Q: The target is the iron dependent repressor metal binding and dimerisation domain-containing protein from Bacillota, or possibly one domain of it.

Target sequence: MIDEKMVQKDDKGIFSLTQKGSECAKEIYEKHCFSYELLVSAGIDDKLAQKEVCKMEHDLSEESFQKLKELFKNMNAPRNR

Starting minibinder, 82 residues: SVDDFSPEEVADVMVYVLKEQLKKRGKTPSEKEIKRVRRKTLALAKKYARESSRKYLEFILLVVLAREQSKAFDFFMKILLN

Structure prediction before any mutation:
């Protein structure tokens, strides 16, 4: 459970992000983008990868995500070398 | 808190986001697109709200981020509609 306020709502029902909310949202977004890139890089069809991102994000622990991210970076390291 | 955000409100916010983002591109969403986006967003919001407060908060954060960043909006729409 996230204990800090991250989202605000005004009288019109418009949502906005606090500074902490923006930081968390960007991290979650990057996680979704990485999951998509990983699936496509593994050869999964684009449309299927789009559907599978939600399943992967739903079930994947933070530890597992970080380990996959490290593995993917090593596979793509030649660009930086 | 996340308890103040009903799934219906989240879905309505996403329709607002859709309209705002397309307006920046000189476009207006069709009624069919509005209904599909609202329906799919509502379904996910209800699912996550029942499942855990953390997942629901994460979903809300992505919806609001899609308003602020066009790249996040494009990605969100891609995964939402496919």
């Amino acid at each position: 459970m996230i204990d800090e306020k991250m989202v605000q709502k005004d009288d019109k029902g418009i949502f906005s992000l606090t500074q902490k909310g923006s930081e968390c949202a960007k991290e979650i977004y990057e996680k979704h983008c990485f999951s998509y890139e990983l699936l496509v890089s593994a050869g999964i069809d684009d449309k299927l990868a789009q559907k599978e991102v939600c399943k992967m994000e739903h079930d994947l622990s933070e530890e597992s995500f970080q380990k996959l991210k490290e593995l993917f970076k090593n596979m793509n390291a030649p660009r930086n070398r | 808190s996340v308890d103040d955000f009903s799934p219906e409100e989240v879905a309505d916010v996403m329709v607002y986001v859709l309209k705002e983002q397309l307006k920046k591109r000189g476009k207006t969403p069709s009624e069919k697109e509005i209904k599909r986006v609202r329906r799919k967003t509502l379904a996910l919001a209800k699912k996550y709200a029942r499942e855990s407060s953390r997942k629901y908060l994460e979903f809300i954060l992505l919806v609001v981020l899609a308003r602020e960043q066009s790249k996040a909006f494009d990605f969100f729409m891609k995964i939402l509609l496919n």

Where do they meet?

A: The site has a strand region, including target Val7, Lys9 and Gly13 through Leu17, and a helical face, including target Ala25, Ile28, Tyr29, His32 and Tyr36. The binder's first helix lies against the strands, its fourth meets the helices, and its third spans both. The structures and binding effects described here may be plausible, but all are computed rather than measured.

Q: The first round changes binder lysine 78 to serine. What happens?

A: Predicted affinity is about the same, so the starting design stays. In the fourth helix, Lys78 rests against target Gln50, which serine only grazes. That contact seems to contribute little.

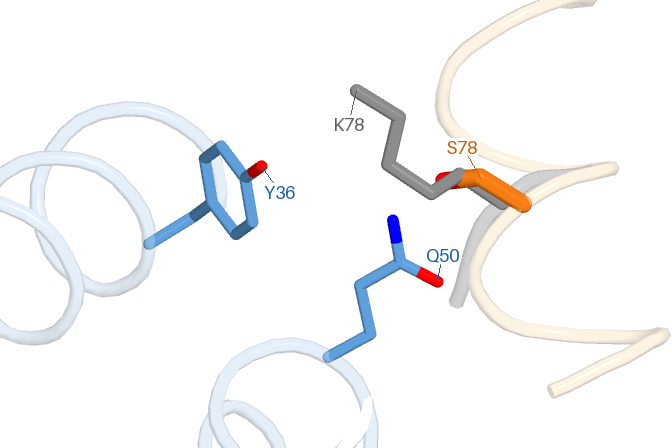
Lysine 78 to serine near target Tyr36 and Gln50, with the old side chain gray, the new one orange and target residues blue. Dashes in these pictures mark polar contacts in a single prediction; the description keeps to bonds found in a majority of the models.

Q: What about valine 13 to asparagine, in the first helix?

A: Predicted affinity rises sharply, and this becomes the best design so far. Valine simply lies against target Phe15. Asparagine keeps that contact and adds hydrogen bonds to the backbone of target Gly13 and Phe15. Its amide probably satisfies exposed backbone groups on the strand, which a hydrocarbon side chain cannot do. Binder Glu9 also gains contact with target Phe15, while binder Glu68 loses its hold on target Leu17.

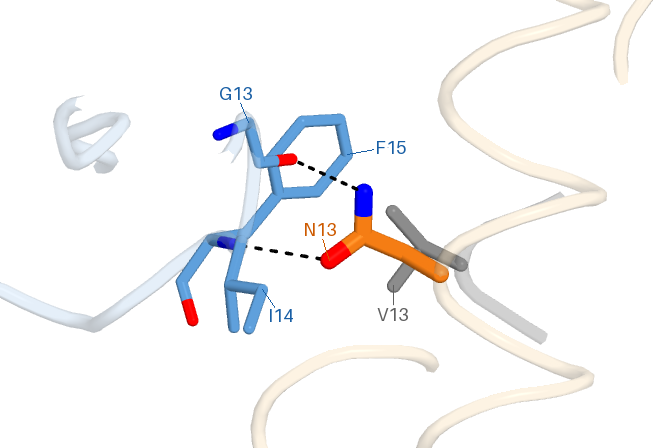
Valine 13 to asparagine beside target Gly13, Ile14 and Phe15.

Q: With Asn13 carried forward, how do aspartate 12 to asparagine, methionine 14 to phenylalanine and arginine 67 to phenylalanine fare?

A: Predicted binding hardly moves, and none is kept. Binder positions 12 and 14 make no lasting target contact before or after. In the third helix, Phe67 gives up arginine's hydrogen bond to the target Phe15 backbone, suggesting that this bond is dispensable.

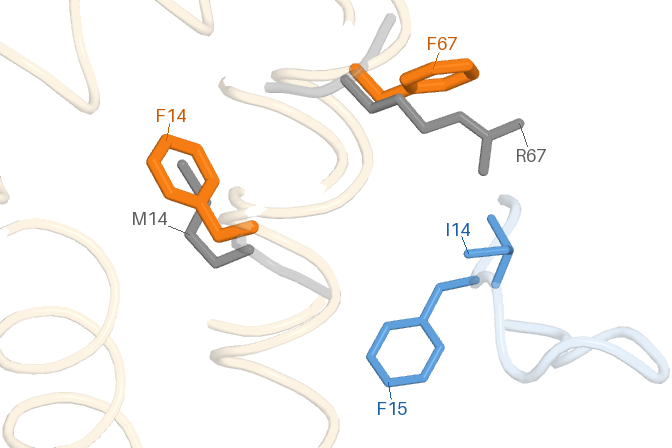
Arginine 67 to phenylalanine and methionine 14 to phenylalanine, with target Ile14 and Phe15.

Q: And aspartate 12 to asparagine with lysine 19 to arginine and arginine 67 to lysine?

A: This variant is predicted to bind about equally well, so the best design so far stands. Binder positions 12 and 19 stay off the interface, and Lys67, also a positively charged donor, preserves the hydrogen bond to the target Phe15 backbone.

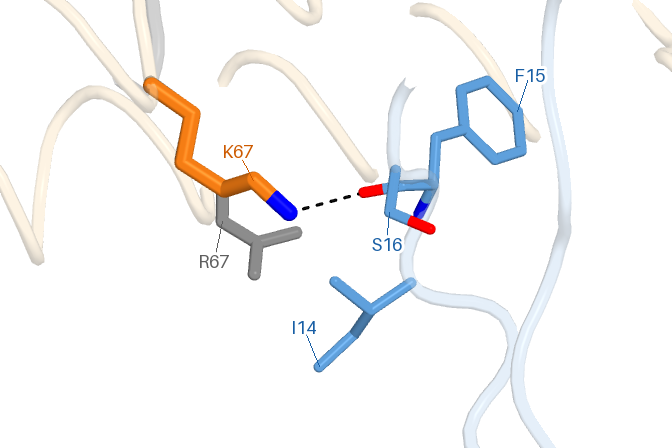
Arginine 67 to lysine near target Ile14, Phe15 and Ser16.

Q: What comes of leucine 65 to methionine, phenylalanine 75 to histidine and asparagine 82 to glutamine?

A: Together they are predicted to weaken binding greatly, and they are dropped. In the third helix, Met65 keeps target Ala25 and Lys26 but loses Leu17 and Tyr29. In the fourth, His75 keeps target Tyr29 and His32 but loses Cys33, and binder Ile79 parts from target Tyr36. Terminal Gln82 still touches target Gln50, though the hydrogen bond moves to the target Lys51 backbone. Thinner hydrophobic cover of the helical face is a likely cause, but no single replacement can be blamed.

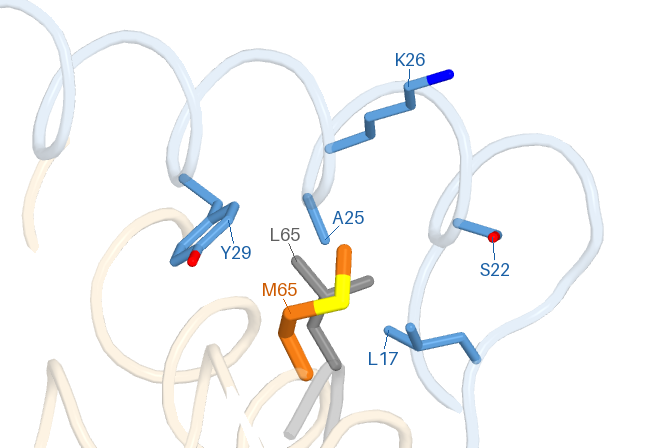
Leucine 65 to methionine among target Leu17, Ser22, Ala25, Lys26 and Tyr29.

Q: How does isoleucine 60 to leucine do?

A: Predicted affinity holds level, and isoleucine stays. Both isomers reach from the third helix to target Val7 and Phe15, so this hydrophobic patch apparently accepts either branching pattern.

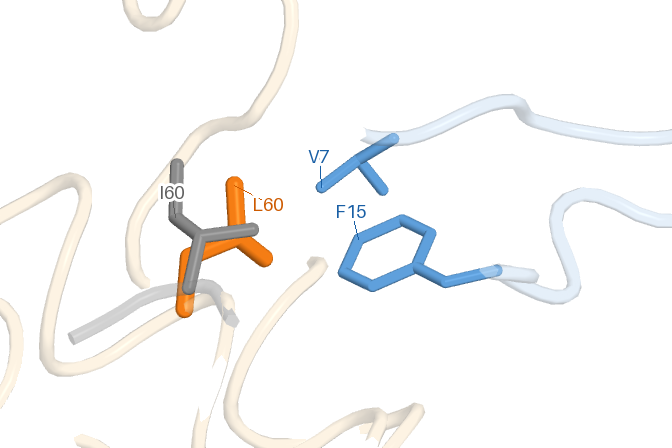
Isoleucine 60 to leucine beside target Val7 and Phe15.

Q: And lysine 71 to methionine?

A: No real change in binding is predicted, and the replacement is set aside. Either side chain only brushes target Tyr29 from the fourth helix, so removing the charge creates no new packing.

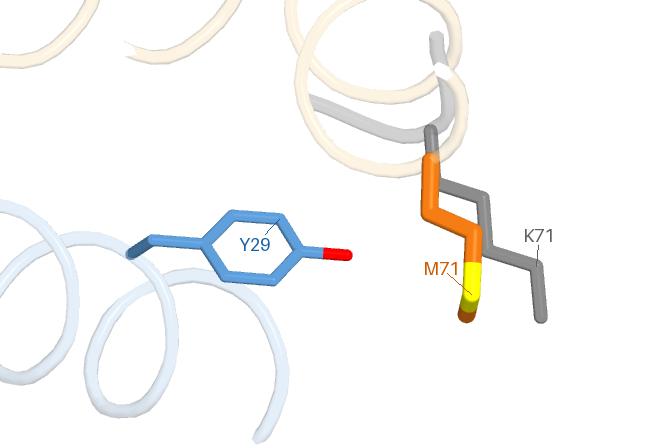
Lysine 71 to methionine near target Tyr29.

Q: What does tyrosine 16 to isoleucine do in the first helix?

A: It leaves predicted affinity about where it was, so tyrosine remains. Both residues lean on target Ile14, a contact that does not seem to need an aromatic ring.

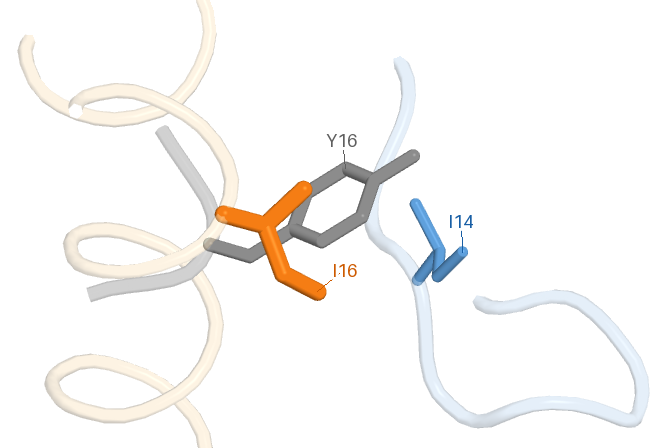
Tyrosine 16 to isoleucine beside target Ile14.

Q: This round combines isoleucine 60 to leucine, arginine 67 to leucine and lysine 71 to leucine. What is the result?

A: The combination is predicted to bind much as before and is not carried forward. Binder Leu60 retains target Val7 and Phe15, Leu67 loses the hydrogen bond to the target Phe15 backbone, and Leu71 only skims target Tyr29. Extra hydrophobic surface at these margins appears to offer little.

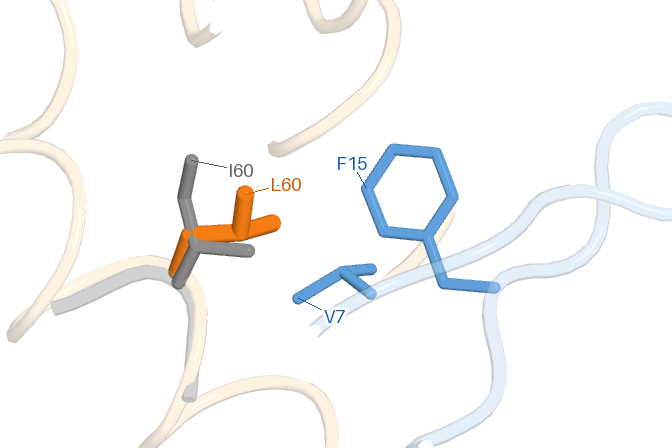
Isoleucine 60 to leucine with target Val7 and Phe15.

Q: What about aspartate 4 to glutamate, leucine 57 to isoleucine and asparagine 82 to aspartate?

A: Predicted affinity is essentially unchanged, as is the best design so far. Binder position 4 bonds to target Lys9 through its backbone, which glutamate does too. Position 57 shifts from target Met6 to Met1, and position 82 trades a hydrogen bond with target Gln50 for a salt bridge with Lys47. These may be roughly even exchanges.

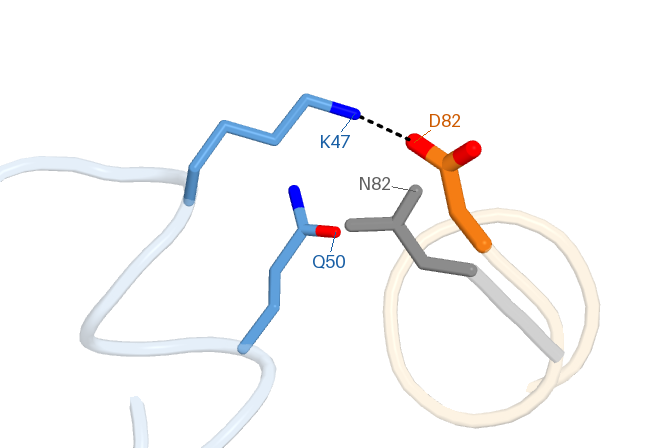
Asparagine 82 to aspartate near target Lys47 and Gln50.

Q: And leucine 62 to serine, phenylalanine 75 to leucine and isoleucine 79 to threonine?

A: Predicted affinity falls, so the original residues stay. Binder Leu62 sits against target Ile28 and Tyr29, which serine no longer engages. Leu75 loses target Cys33. Ile79 meets target Tyr36, Gln50 and Val53, whereas threonine only grazes target His32. Each replacement shrinks a hydrophobic side chain, probably leaving the helical face less well filled, though their separate shares are unknown.

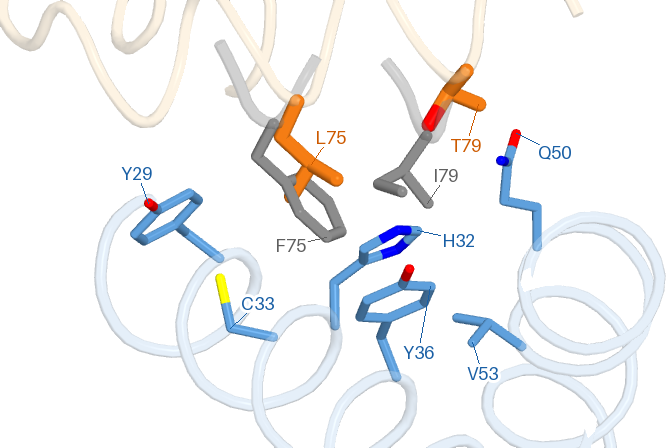
Phenylalanine 75 to leucine and isoleucine 79 to threonine, with target Tyr29, His32, Cys33, Tyr36, Gln50 and Val53.

Q: How does tyrosine 16 to serine compare?

A: Its predicted binding is comparable, and it is not adopted. Serine scarcely reaches target Ile14, and the hydrogen bonds from binder Arg67 and Asn82 also disappear. None of these contacts looks essential.

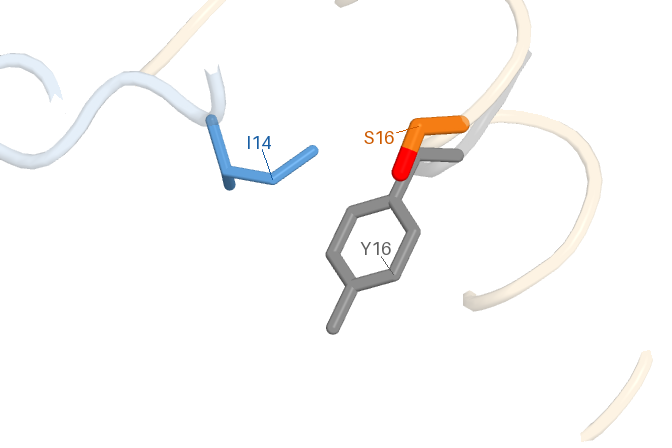
Tyrosine 16 to serine near target Ile14.

Q: What follows from tyrosine 16 to aspartate, arginine 54 to lysine and leucine 65 to phenylalanine?

A: Predicted affinity stays about level, and none is kept. Binder Asp16 largely lets go of target Ile14, and position 54 has no consistent contact either way. Phe65 preserves leucine's contacts with target Leu17, Ala25, Lys26 and Tyr29, suggesting room for a larger hydrophobic group that spans the same patch.

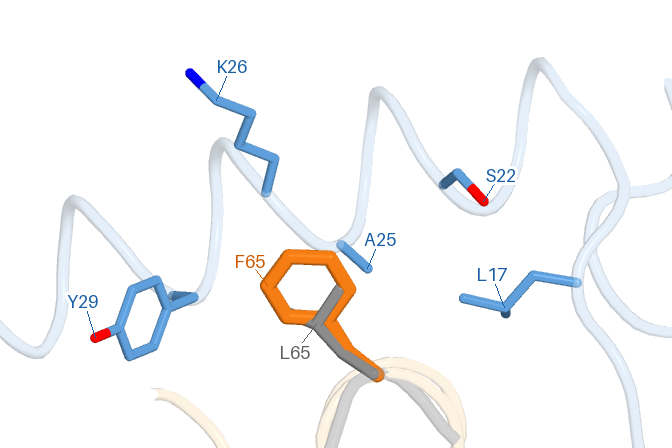
Leucine 65 to phenylalanine among target Leu17, Ser22, Ala25, Lys26 and Tyr29.

Q: What about asparagine 13 to leucine, valine 64 to glutamate and asparagine 82 to arginine?

A: This variant is predicted to bind far worse and is discarded. Binder Leu13 still touches target Phe15, but its side chain cannot hydrogen-bond to the strand. In the third helix, Glu64 loses valine's contact with target Ser16 and puts a charge beside the hydrophobic Phe15 and Leu17. Arg82 touches target Gln50 without the former hydrogen bond. Binder Val10, Tyr16 and Ile60 also lose strand contacts. The missing backbone bonds and the awkward charge could both contribute.

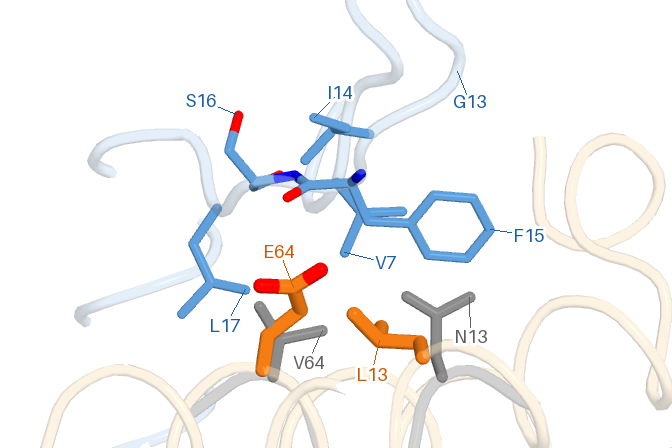
Valine 64 to glutamate and asparagine 13 to leucine, with target Val7 and Gly13 through Leu17.

Q: And tyrosine 16 to phenylalanine?

A: There is little difference in predicted affinity, so tyrosine stays. The ring still rests on target Ile14 without its hydroxyl, in keeping with the tolerance of this binder position.

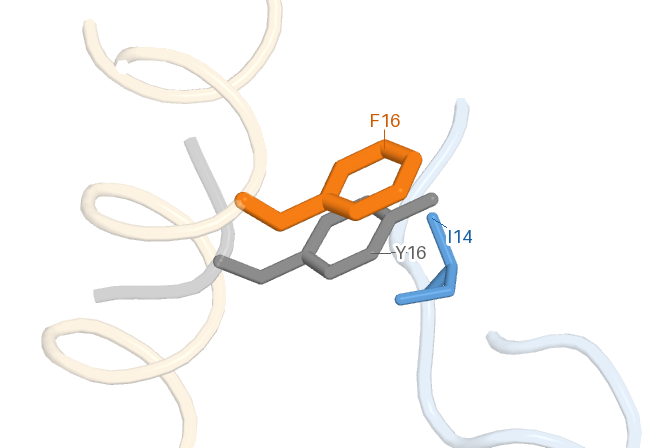
Tyrosine 16 to phenylalanine beside target Ile14.

Q: How does a round with asparagine 13 to aspartate, arginine 39 to lysine and leucine 80 to phenylalanine turn out?

A: It is predicted to strengthen binding, and all three enter the best design so far. Binder Asp13 keeps the packing and backbone hydrogen bond with target Phe15, though the bond to Gly13 goes. Position 39, in the second helix, remains off the interface. In the fourth helix, Phe80 settles against target Cys54, which leucine only brushed. Binder Phe75 gains contact with target Tyr36, Lys78 hydrogen-bonds to that same tyrosine, and binder Phe5 reaches target Gln8. A better seated fourth helix may explain the gain, as may a carboxylate accepting the backbone bond, but neither is isolated.

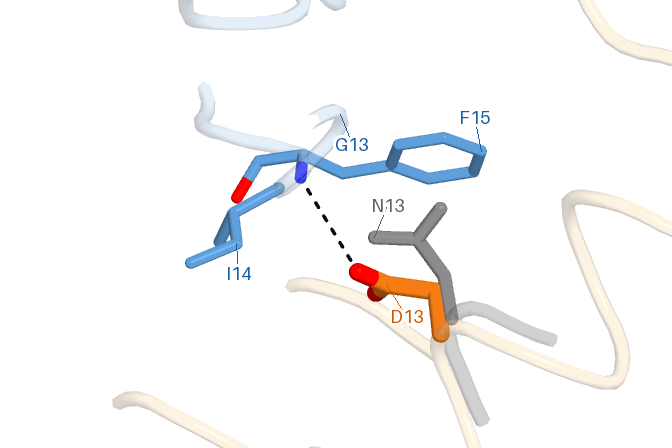
Asparagine 13 to aspartate beside target Gly13, Ile14 and Phe15.

Q: On that design, what do glutamate 58 to histidine, leucine 61 to phenylalanine and phenylalanine 75 to asparagine do?

A: Predicted affinity falls steeply, and they are rejected. Some third-helix contacts look favorable: His58 replaces a like-charge pairing with target Glu57 by a hydrogen bond, and Phe61 gains target Leu17 and Cys24 while losing Gly21. Asn75, however, hydrogen-bonds to target Tyr29 but abandons His32 and Tyr36, and the hydrogen bonds from binder Asp4 and Lys78 vanish. Losing the ring at 75 may outweigh the gains, or the bulk at 61 may shift the fit.

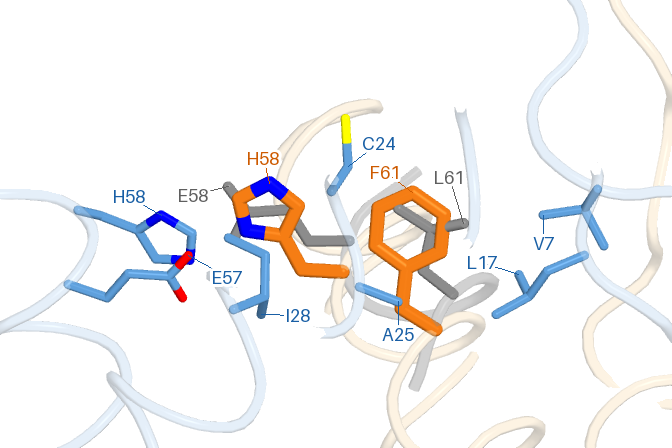
Leucine 61 to phenylalanine and glutamate 58 to histidine, with target Val7, Leu17, Cys24, Ala25, Ile28, Glu57 and His58.

Q: And glutamate 68 to serine?

A: Binding is predicted to stay much the same, and glutamate is retained. It only grazes target Leu17 from the third helix, so little seems lost when serine falls out of reach.

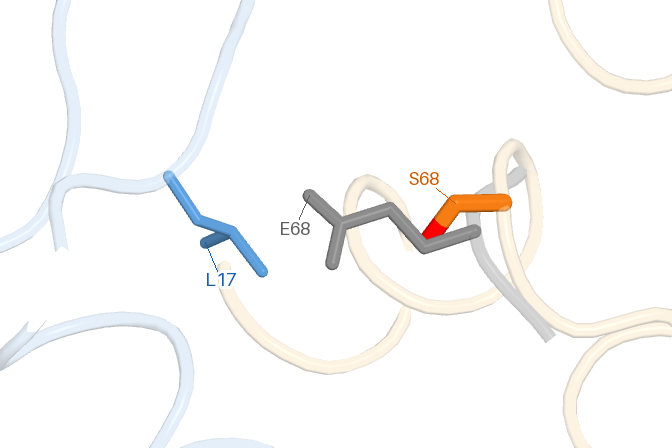
Glutamate 68 to serine near target Leu17.

Q: Which design is best overall?

A: The one that differs from the start by valine 13 to aspartate, arginine 39 to lysine and leucine 80 to phenylalanine. It is predicted to bind far better than the starting design, and its interface is modelled with confidence.

Its sequence: SVDDFSPEEVADDMVYVLKEQLKKRGKTPSEKEIKRVRKKTLALAKKYARESSRKYLEFILLVVLAREQSKAFDFFMKIFLN

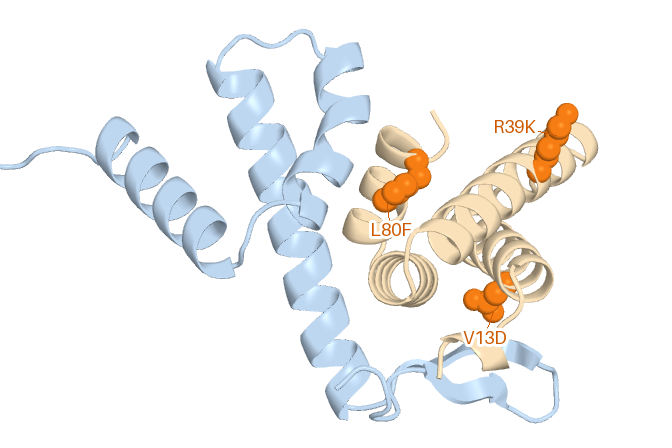
The whole final complex, with the target pale blue, the binder pale orange and side chains that differ from the start as orange spheres.

Q: What does this target want from a binder?

A: The predictions favor a short polar side chain at binder position 13, asparagine or aspartate, that hydrogen-bonds to the target backbone at Phe15. Asparagine has the clearest support, since its effect is seen alone. Around it, they favor hydrophobic cover of the strands, supplied by binder Phe5, Val64 and isoleucine or leucine at 60.

On the helical face, they favor substantial hydrophobic side chains: binder Leu61, Leu62, leucine or phenylalanine at 65, Phe75, Ile79 and possibly Phe80, although this evidence comes from combined replacements. Binder positions 16, 67, 68, 71 and 78 tolerate the alternatives tried.

The predictions disfavor combinations that shrink the side chains at 62, 75 and 79 or make them polar, and those pairing a nonpolar residue at 13 with a charge at 64. Every variant lacking Phe75 is predicted to bind worse, even when new hydrogen bonds appear.